The target is a KTSC domain-containing protein from Bacillales.

Target sequence: MQFLFKYRGKVYTDIFTVSMYSMTRKQWRDKGYEDSPSIVLYGGNGRLFAYYTPEEPPDEFFDNKSKDGFNKKYSKQLNLLRRMINDDVPKIAKTFKPANYKPRKIVKAR

Starting minibinder sequence: QRPEYRLDSAEELRELLAEVRAEMGDDDGEDAEQKIYFEALRRLLIRALSPEMRAALESGNIEIV

In silico complex, binder last:
Amino acid sequence: MQFLFKYRGKVYTDIFTVSMYSMTRKQWRDKGYEDSPSIVLYGGNGRLFAYYTPEEPPDEFFDNKSKDGFNKKYSKQLNLLRRMINDDVPKIAKTFKPANYKPRKIVKAR
Amino acid sequence: QRPEYRLDSAEELRELLAEVRAEMGDDDGEDAEQKIYFEALRRLLIRALSPEMRAALESGNIEIV
């Protein structure tokens, strides 16, 4: 299941992708997924939900000719996307009472 | 302070799983359990939306697939 970010009818990126795995939390750790970009939302009865958010904005938002590396044409989209990833998605994840939840931030410049 | 921070989503998920199981029955035996869990999760996440995220969904800035 995915939440897709749109602005004026255009889809830019996913912001919250939830997958289900047929494994325990121990198996998740033993397979090395604690080092992955995916974060556990819920684990129980041999099933585990984990989510993923983007580590960087879409390539369209960058301009290597600008001082901060971002394209001002997309500043409204970038600000809204940052709020969703940094604030809104973590609020949803916290409702699962995860022991060790840390939201990711979008890097402003590459 | 926000309602989404006060929800016990694990408890809500258990309740939604029971509801979805009753609705779907056994027709999709091969992937039935996965479908039940994803539908329950979908309902849960929609309930857990912050006011800002719900407004984004209603205004078309978010699409759920």

All structures and changes in binding described here are computed predictions, with nothing measured in the lab.

In the starting binder, Q34 on helix 2 rests against target M20, and I64 on the C-terminal strand touches target M1 and F3. What happens when the first trial combines Q34M and I64V?

The variant underperforms the start in silico, so the start remains the parent, the design on which new mutations are made. No reliable bound arrangement emerges, which leaves no contacts to show which mutation is responsible.

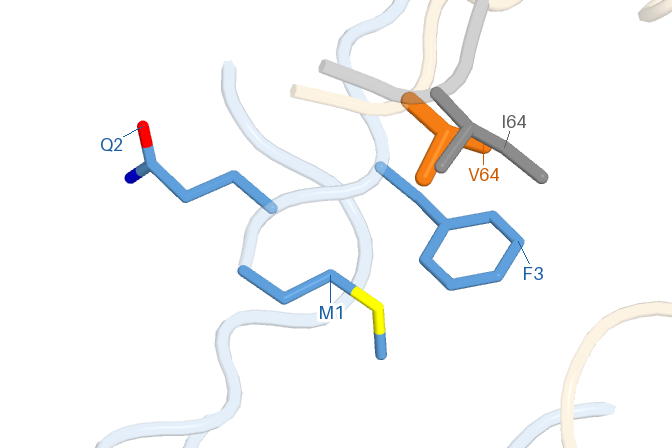
I64V beside target M1, Q2 and F3, with the old side chain gray, the new one orange and target residues blue. In every panel, a dashed line is a polar contact in that particular model; a bond that most other predictions lack is treated as absent in the text.

Binder L13, on helix 1, lies against target Y42. What does L13F do?

It ties with the parent and is set aside. F13 reaches target F49 as well as Y42, and binder E52 gains a salt bridge to target K91, but binder S9 loses hydrogen bonds to target T95. The gains and losses may cancel.

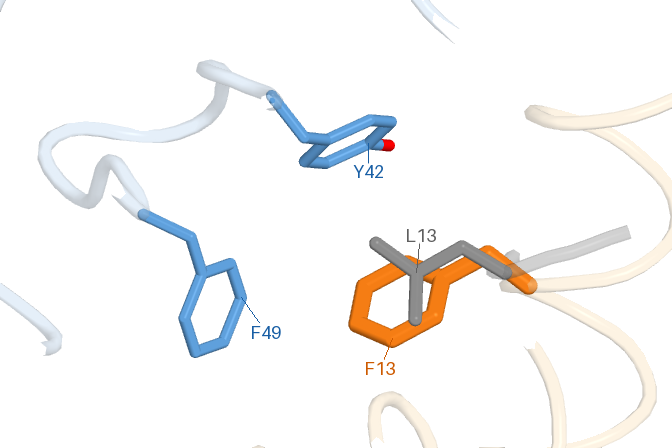
L13F with target Y42 and F49.

Just before the strand, binder N61 hydrogen-bonds to the backbone of target K6 and touches target L80. How does N61D fare alongside I64V, at the position next to target M1 and F3?

The pair underperforms in silico and is dropped. Its placement on the target is uncertain. Aspartate lacks asparagine's hydrogen-bond donor, which could matter beside the K6 backbone, though this trial does not separate the mutations.

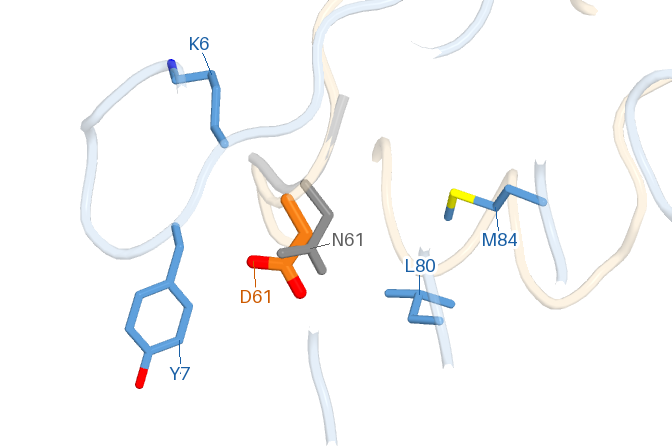
N61D with target K6, Y7, L80 and M84.

Binder L41, on helix 2, sits among target M1, V18, F49 and F96, while strand residue E63 pairs with the backbone of target L4 and forms a salt bridge with target K6. What follows from L41G and E63K?

This variant underperforms the parent by a wide margin and is discarded. No dependable complex is predicted. Either mutation could be costly: glycine removes a hydrophobic side chain and tends to destabilize helices, and lysine puts a positive charge near target K6.

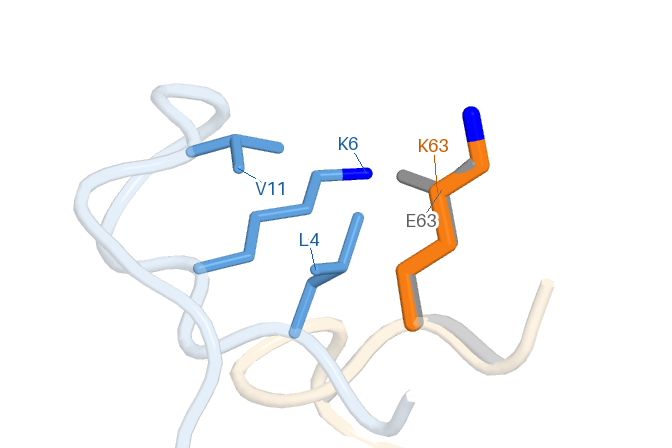
E63K with target L4, K6 and V11.

Suppose L41M alters that same hydrophobic position, while L13F again replaces the leucine touching target Y42. How does the combination compare?

It outperforms the parent in silico, and both mutations carry forward. F13 touches target Y42 and F49, M41 touches both plus target F96, and binder L45 gains target V18. Since L13F alone made little difference, the benefit appears to come from M41, perhaps in partnership with F13. Flexible methionine may fit among these aromatic rings better than branched leucine.

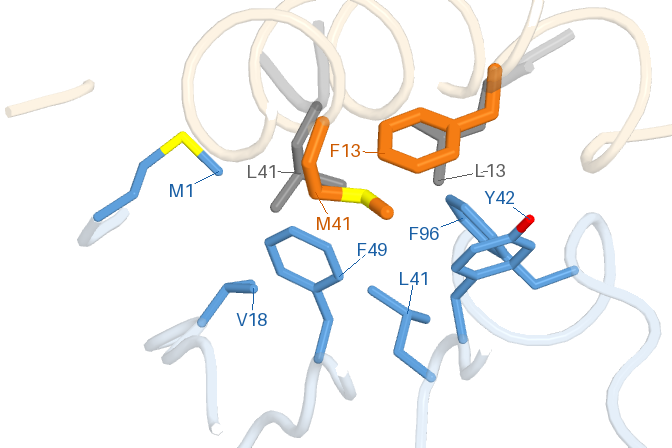
Binder mutations L41M and L13F with target M1, V18, L41, Y42, F49 and F96.

Binder loop residue S50 only grazes target D88 and K91, and A56 on helix 3 just brushes target M84. What is the effect of S50K with A56V?

The design underperforms badly, and the parent stays. Without a trustworthy bound structure, the cause is open. Lysine might be repelled by target K91, or the branched valine might suit the helix poorly.

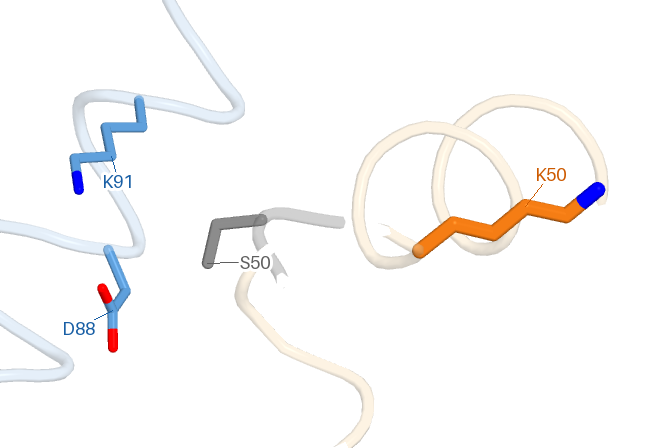
S50K, laid onto the parent's pose, with target D88 and K91.

Binder D8, in a loop, makes glancing contact with target K97, and I64 still lies against target M1 and F3. Where do D8N and I64V leave the design?

Together they outperform the parent in silico, and both are kept. N8 lightly touches target T95, V64 retains only target F3, and binder L45 trades target F16 for F3. These small shifts do not clearly explain the gain or assign it to either mutation. Valine is evidently acceptable at 64 here, which casts some suspicion on its earlier partners, Q34M and N61D.

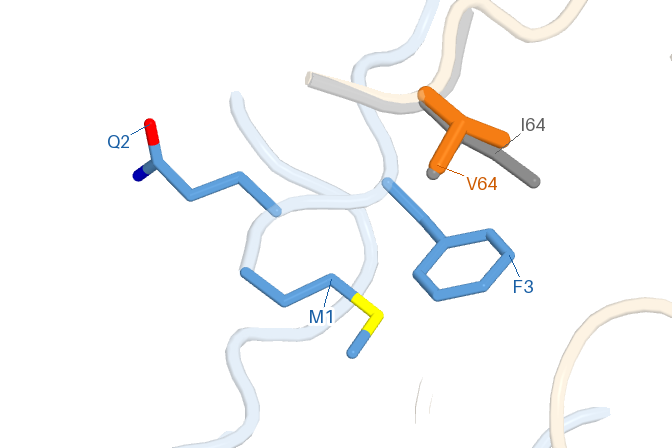
I64V with target M1, Q2 and F3.

In this parent, M41 contacts target F49 and F96, and N61 holds the target's K6 backbone and touches L80. What comes of M41L plus N61R?

The result underperforms severely, has no well-defined placement and is not kept. Restoring leucine probably gives up the earlier benefit of methionine, and arginine may be too long to reproduce asparagine's hydrogen bond.

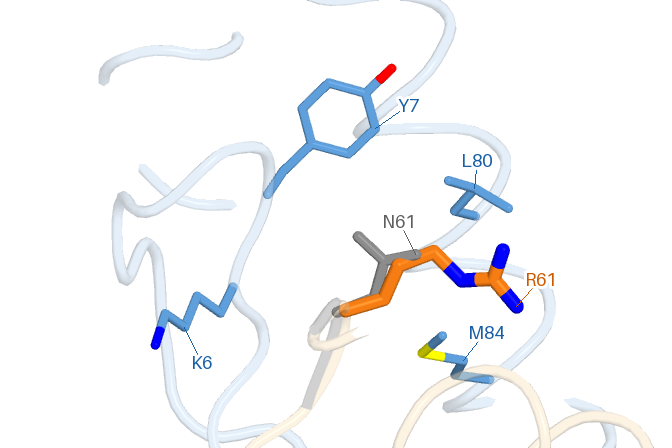
N61R with target K6, Y7, L80 and M84.

Binder A10, on helix 1, scarcely reaches target Y42, while R42 on helix 2 leans on target M1. How does a trial of A10L and R42W turn out?

It underperforms in silico, leaving the parent in place. L10 now presses on target Y42, and W42 covers target M1 and F3. However, binder F13 loses target F49, and binder L49 loses target F3. The added bulk may win its contacts by displacing neighbors that already fit.

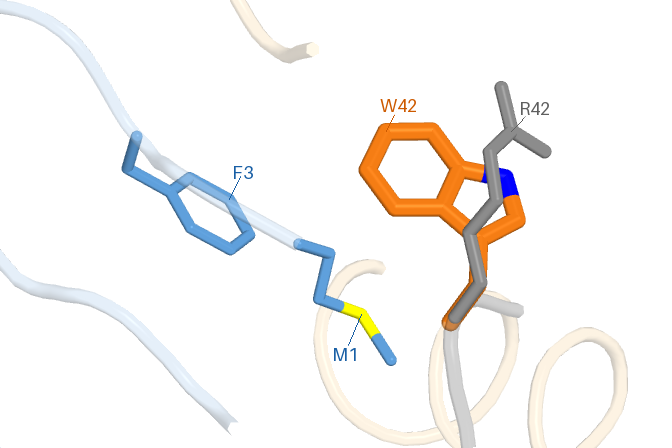
R42W with target M1 and F3.

Binder F38, on helix 2, touches target M1, and strand residue I62 nestles among target F3, I15 and M84. What do F38R and I62V change?

Predicted performance is about level with the parent, so neither is adopted. R38 lies against target M20 instead, V62 keeps all three of isoleucine's partners, and binder E52 gains a salt bridge to target K91. A slightly smaller branched side chain seems adequate at 62, although opposing effects could be hidden in the pair.

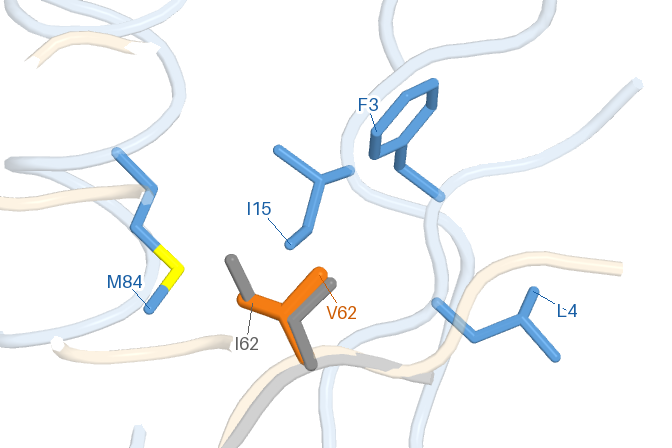
I62V with target F3, L4, I15 and M84.

Two binder loop residues sit at the fringe of the interface, Y5 near target K91 and T95, and G60 near target K6. What is the result of Y5I with G60Q?

The variant greatly underperforms the parent and is abandoned. I5 has no consistent target contact and Q60 still only skims K6, so the contacts explain little. The cause may lie in the binder's own fold, since glycine permits turns that other residues strain to make.

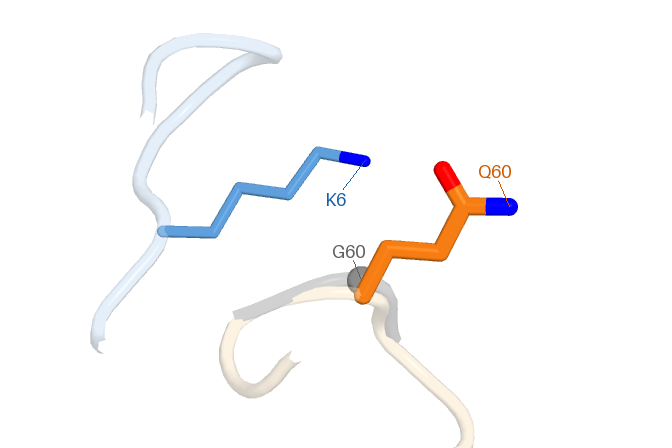
G60Q with target K6.

Binder F38 still rests on target M1. How does F38M do on its own?

It outperforms the parent in silico and takes its place. M38 keeps target M1 and adds F49, while binder Y37 picks up target M20. The gain comes despite lost hydrogen bonds from binder S9 to target T95 and from Y37 to target N45. A side chain that is both flexible and nonpolar may follow this surface better than a rigid ring or a charged arginine.

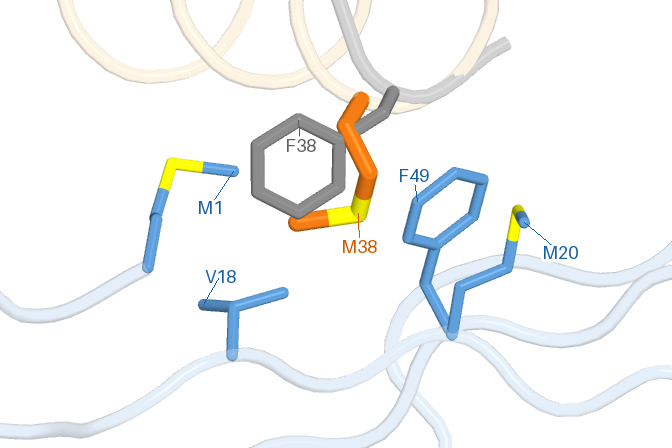
F38M with target M1, V18, M20 and F49.

What if I62W replaces the binder isoleucine lodged among target F3, I15 and M84?

Tryptophan underperforms in silico, so isoleucine stays. W62 contacts target M1 and F3 but leaves I15 and M84, although binder M53 now reaches M84. The large ring probably cannot fit the recess that both isoleucine and valine occupy.

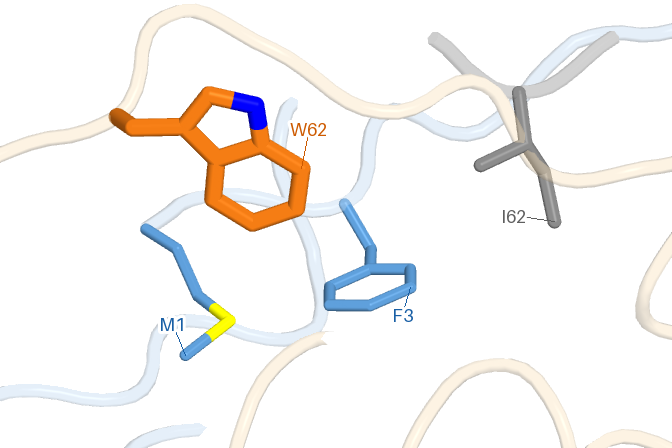
I62W with target M1 and F3, the parent laid onto the variant's pose.

Binder L44, on helix 2, sits against target F96. What does shortening it through L44V do?

The variant outperforms the parent in silico, and the mutation is retained. V44 still touches F96, and binder S9 gains hydrogen bonds and packing with target T95, though binder M41 loses target Y42. The smaller side chain plausibly lets the start of helix 1 settle closer to the target.

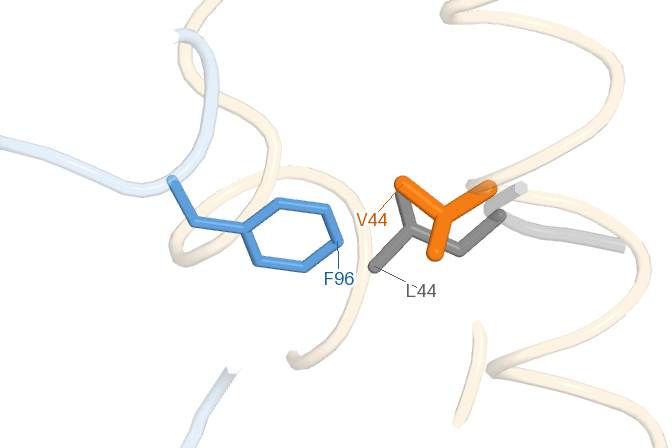
L44V with target F96.

Binder A56 has only marginal contact with target M84, whereas N61 makes two hydrogen bonds to target K6 and touches target L80. How do A56Y and N61D perform together?

They underperform the parent and are left behind. Y56 reaches target L80 and M84, but D61 keeps only the backbone-to-backbone bond with K6. Losing asparagine's side-chain bond may outweigh the new packing, a reading consistent with the other trials at 61, although none isolates that position.

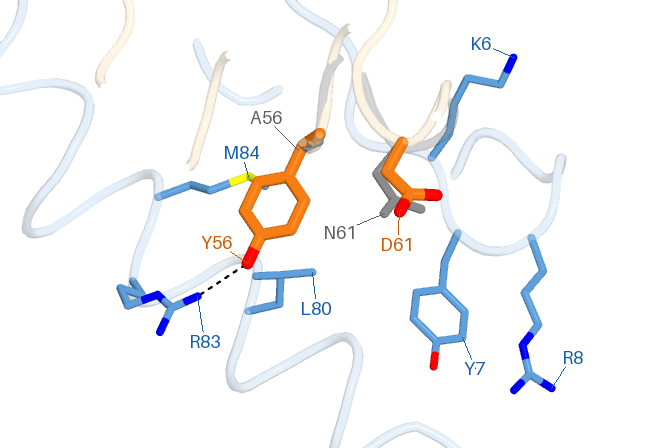
N61D and A56Y with target K6, Y7, R8, L80, R83 and M84.

The binder's terminal V65 pairs with the backbone of target Q2 and contacts both Q2 and L4. What happens when V65F is joined by A56G, at the position skimming target M84?

In silico, the design underperforms heavily, and the parent stands. F65 keeps the backbone bond but packs against L4 alone, and G56 has no stable target contact. Binder N61 also loses its side-chain bond to target K6 and its contact with L80. Glycine may loosen helix 3 and the following loop, or phenylalanine may shift the strand.

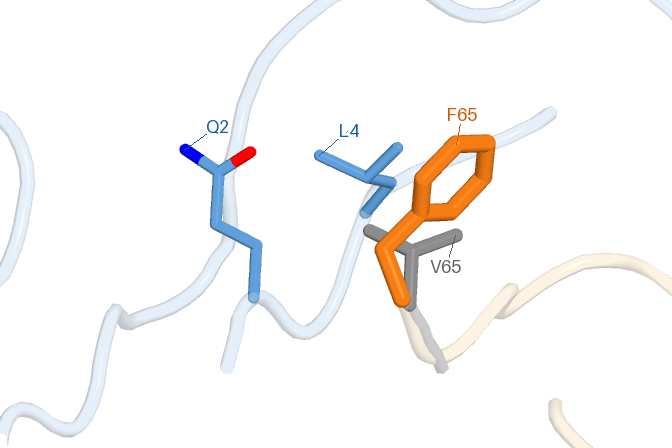
V65F with target Q2 and L4.

Binder Y37, on helix 2, spreads across target M20, R47 and F49. How does Y37E compare?

It roughly matches the parent and is not taken up. E37 forms a salt bridge with R47 while giving up M20 and F49, suggesting that charge pairing about makes up for the lost aromatic packing.

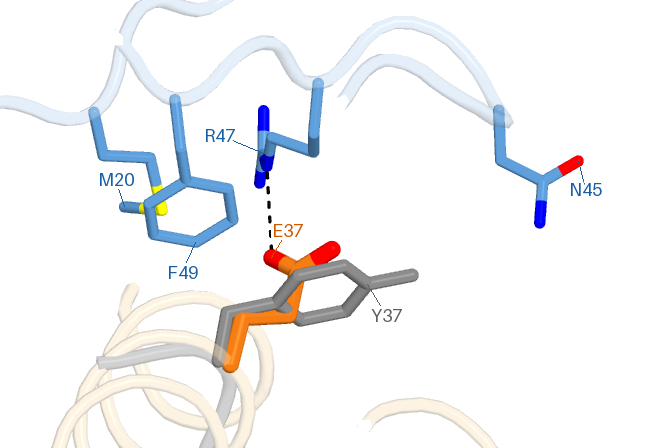
Y37E with target M20, N45, R47 and F49.

The best design overall carries D8N, L13F, F38M, L41M, L44V and I64V. It far outperforms the start in silico, and its interface is predicted with confidence.

Final sequence: QRPEYRLNSAEEFRELLAEVRAEMGDDDGEDAEQKIYMEAMRRVLIRALSPEMRAALESGNIEVV

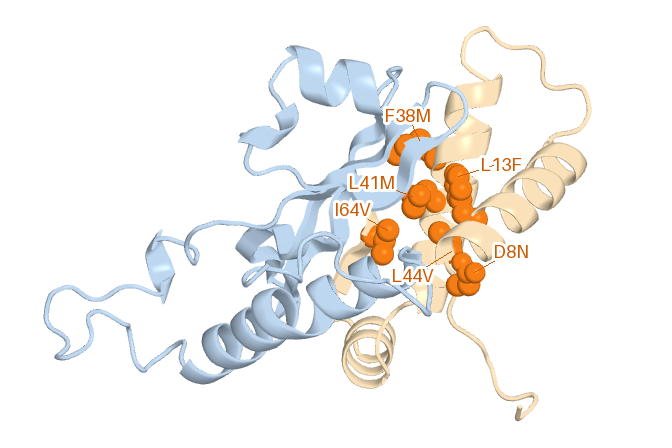
The final complex, with the target pale blue, the binder pale orange and side chains that differ from the start as orange spheres.

For this target, the predictions favor a binder that covers the hydrophobic surface around target M1, F3, V18, F49 and F96 with moderately sized nonpolar side chains. Helix 2 supplies most of them: flexible methionines at 38 and 41, a compact valine at 44 and leucine at 45. Alongside M41, binder F13 meets target Y42 and F49. At the edges, binder S9 hydrogen-bonds to target T95, and position 37 accepts either tyrosine or glutamate beside target R47.

They also favor a binder strand paired with the backbone of target Q2, L4 and K6. That stretch carries asparagine at 61, isoleucine or perhaps valine at 62, glutamate at 63 opposite target K6, and small branched residues at 64 and 65.

The clearest thing to avoid is tryptophan at 62. Paired mutations also argue, less directly, against replacing binder N61 or G60, putting lysine at 50 or 63, placing glycine in the helices, and adding bulk at 10, 42, 56 or 65. Predicted binding tends to benefit more from side chains that fit with their neighbors than from larger ones that simply touch more of the target.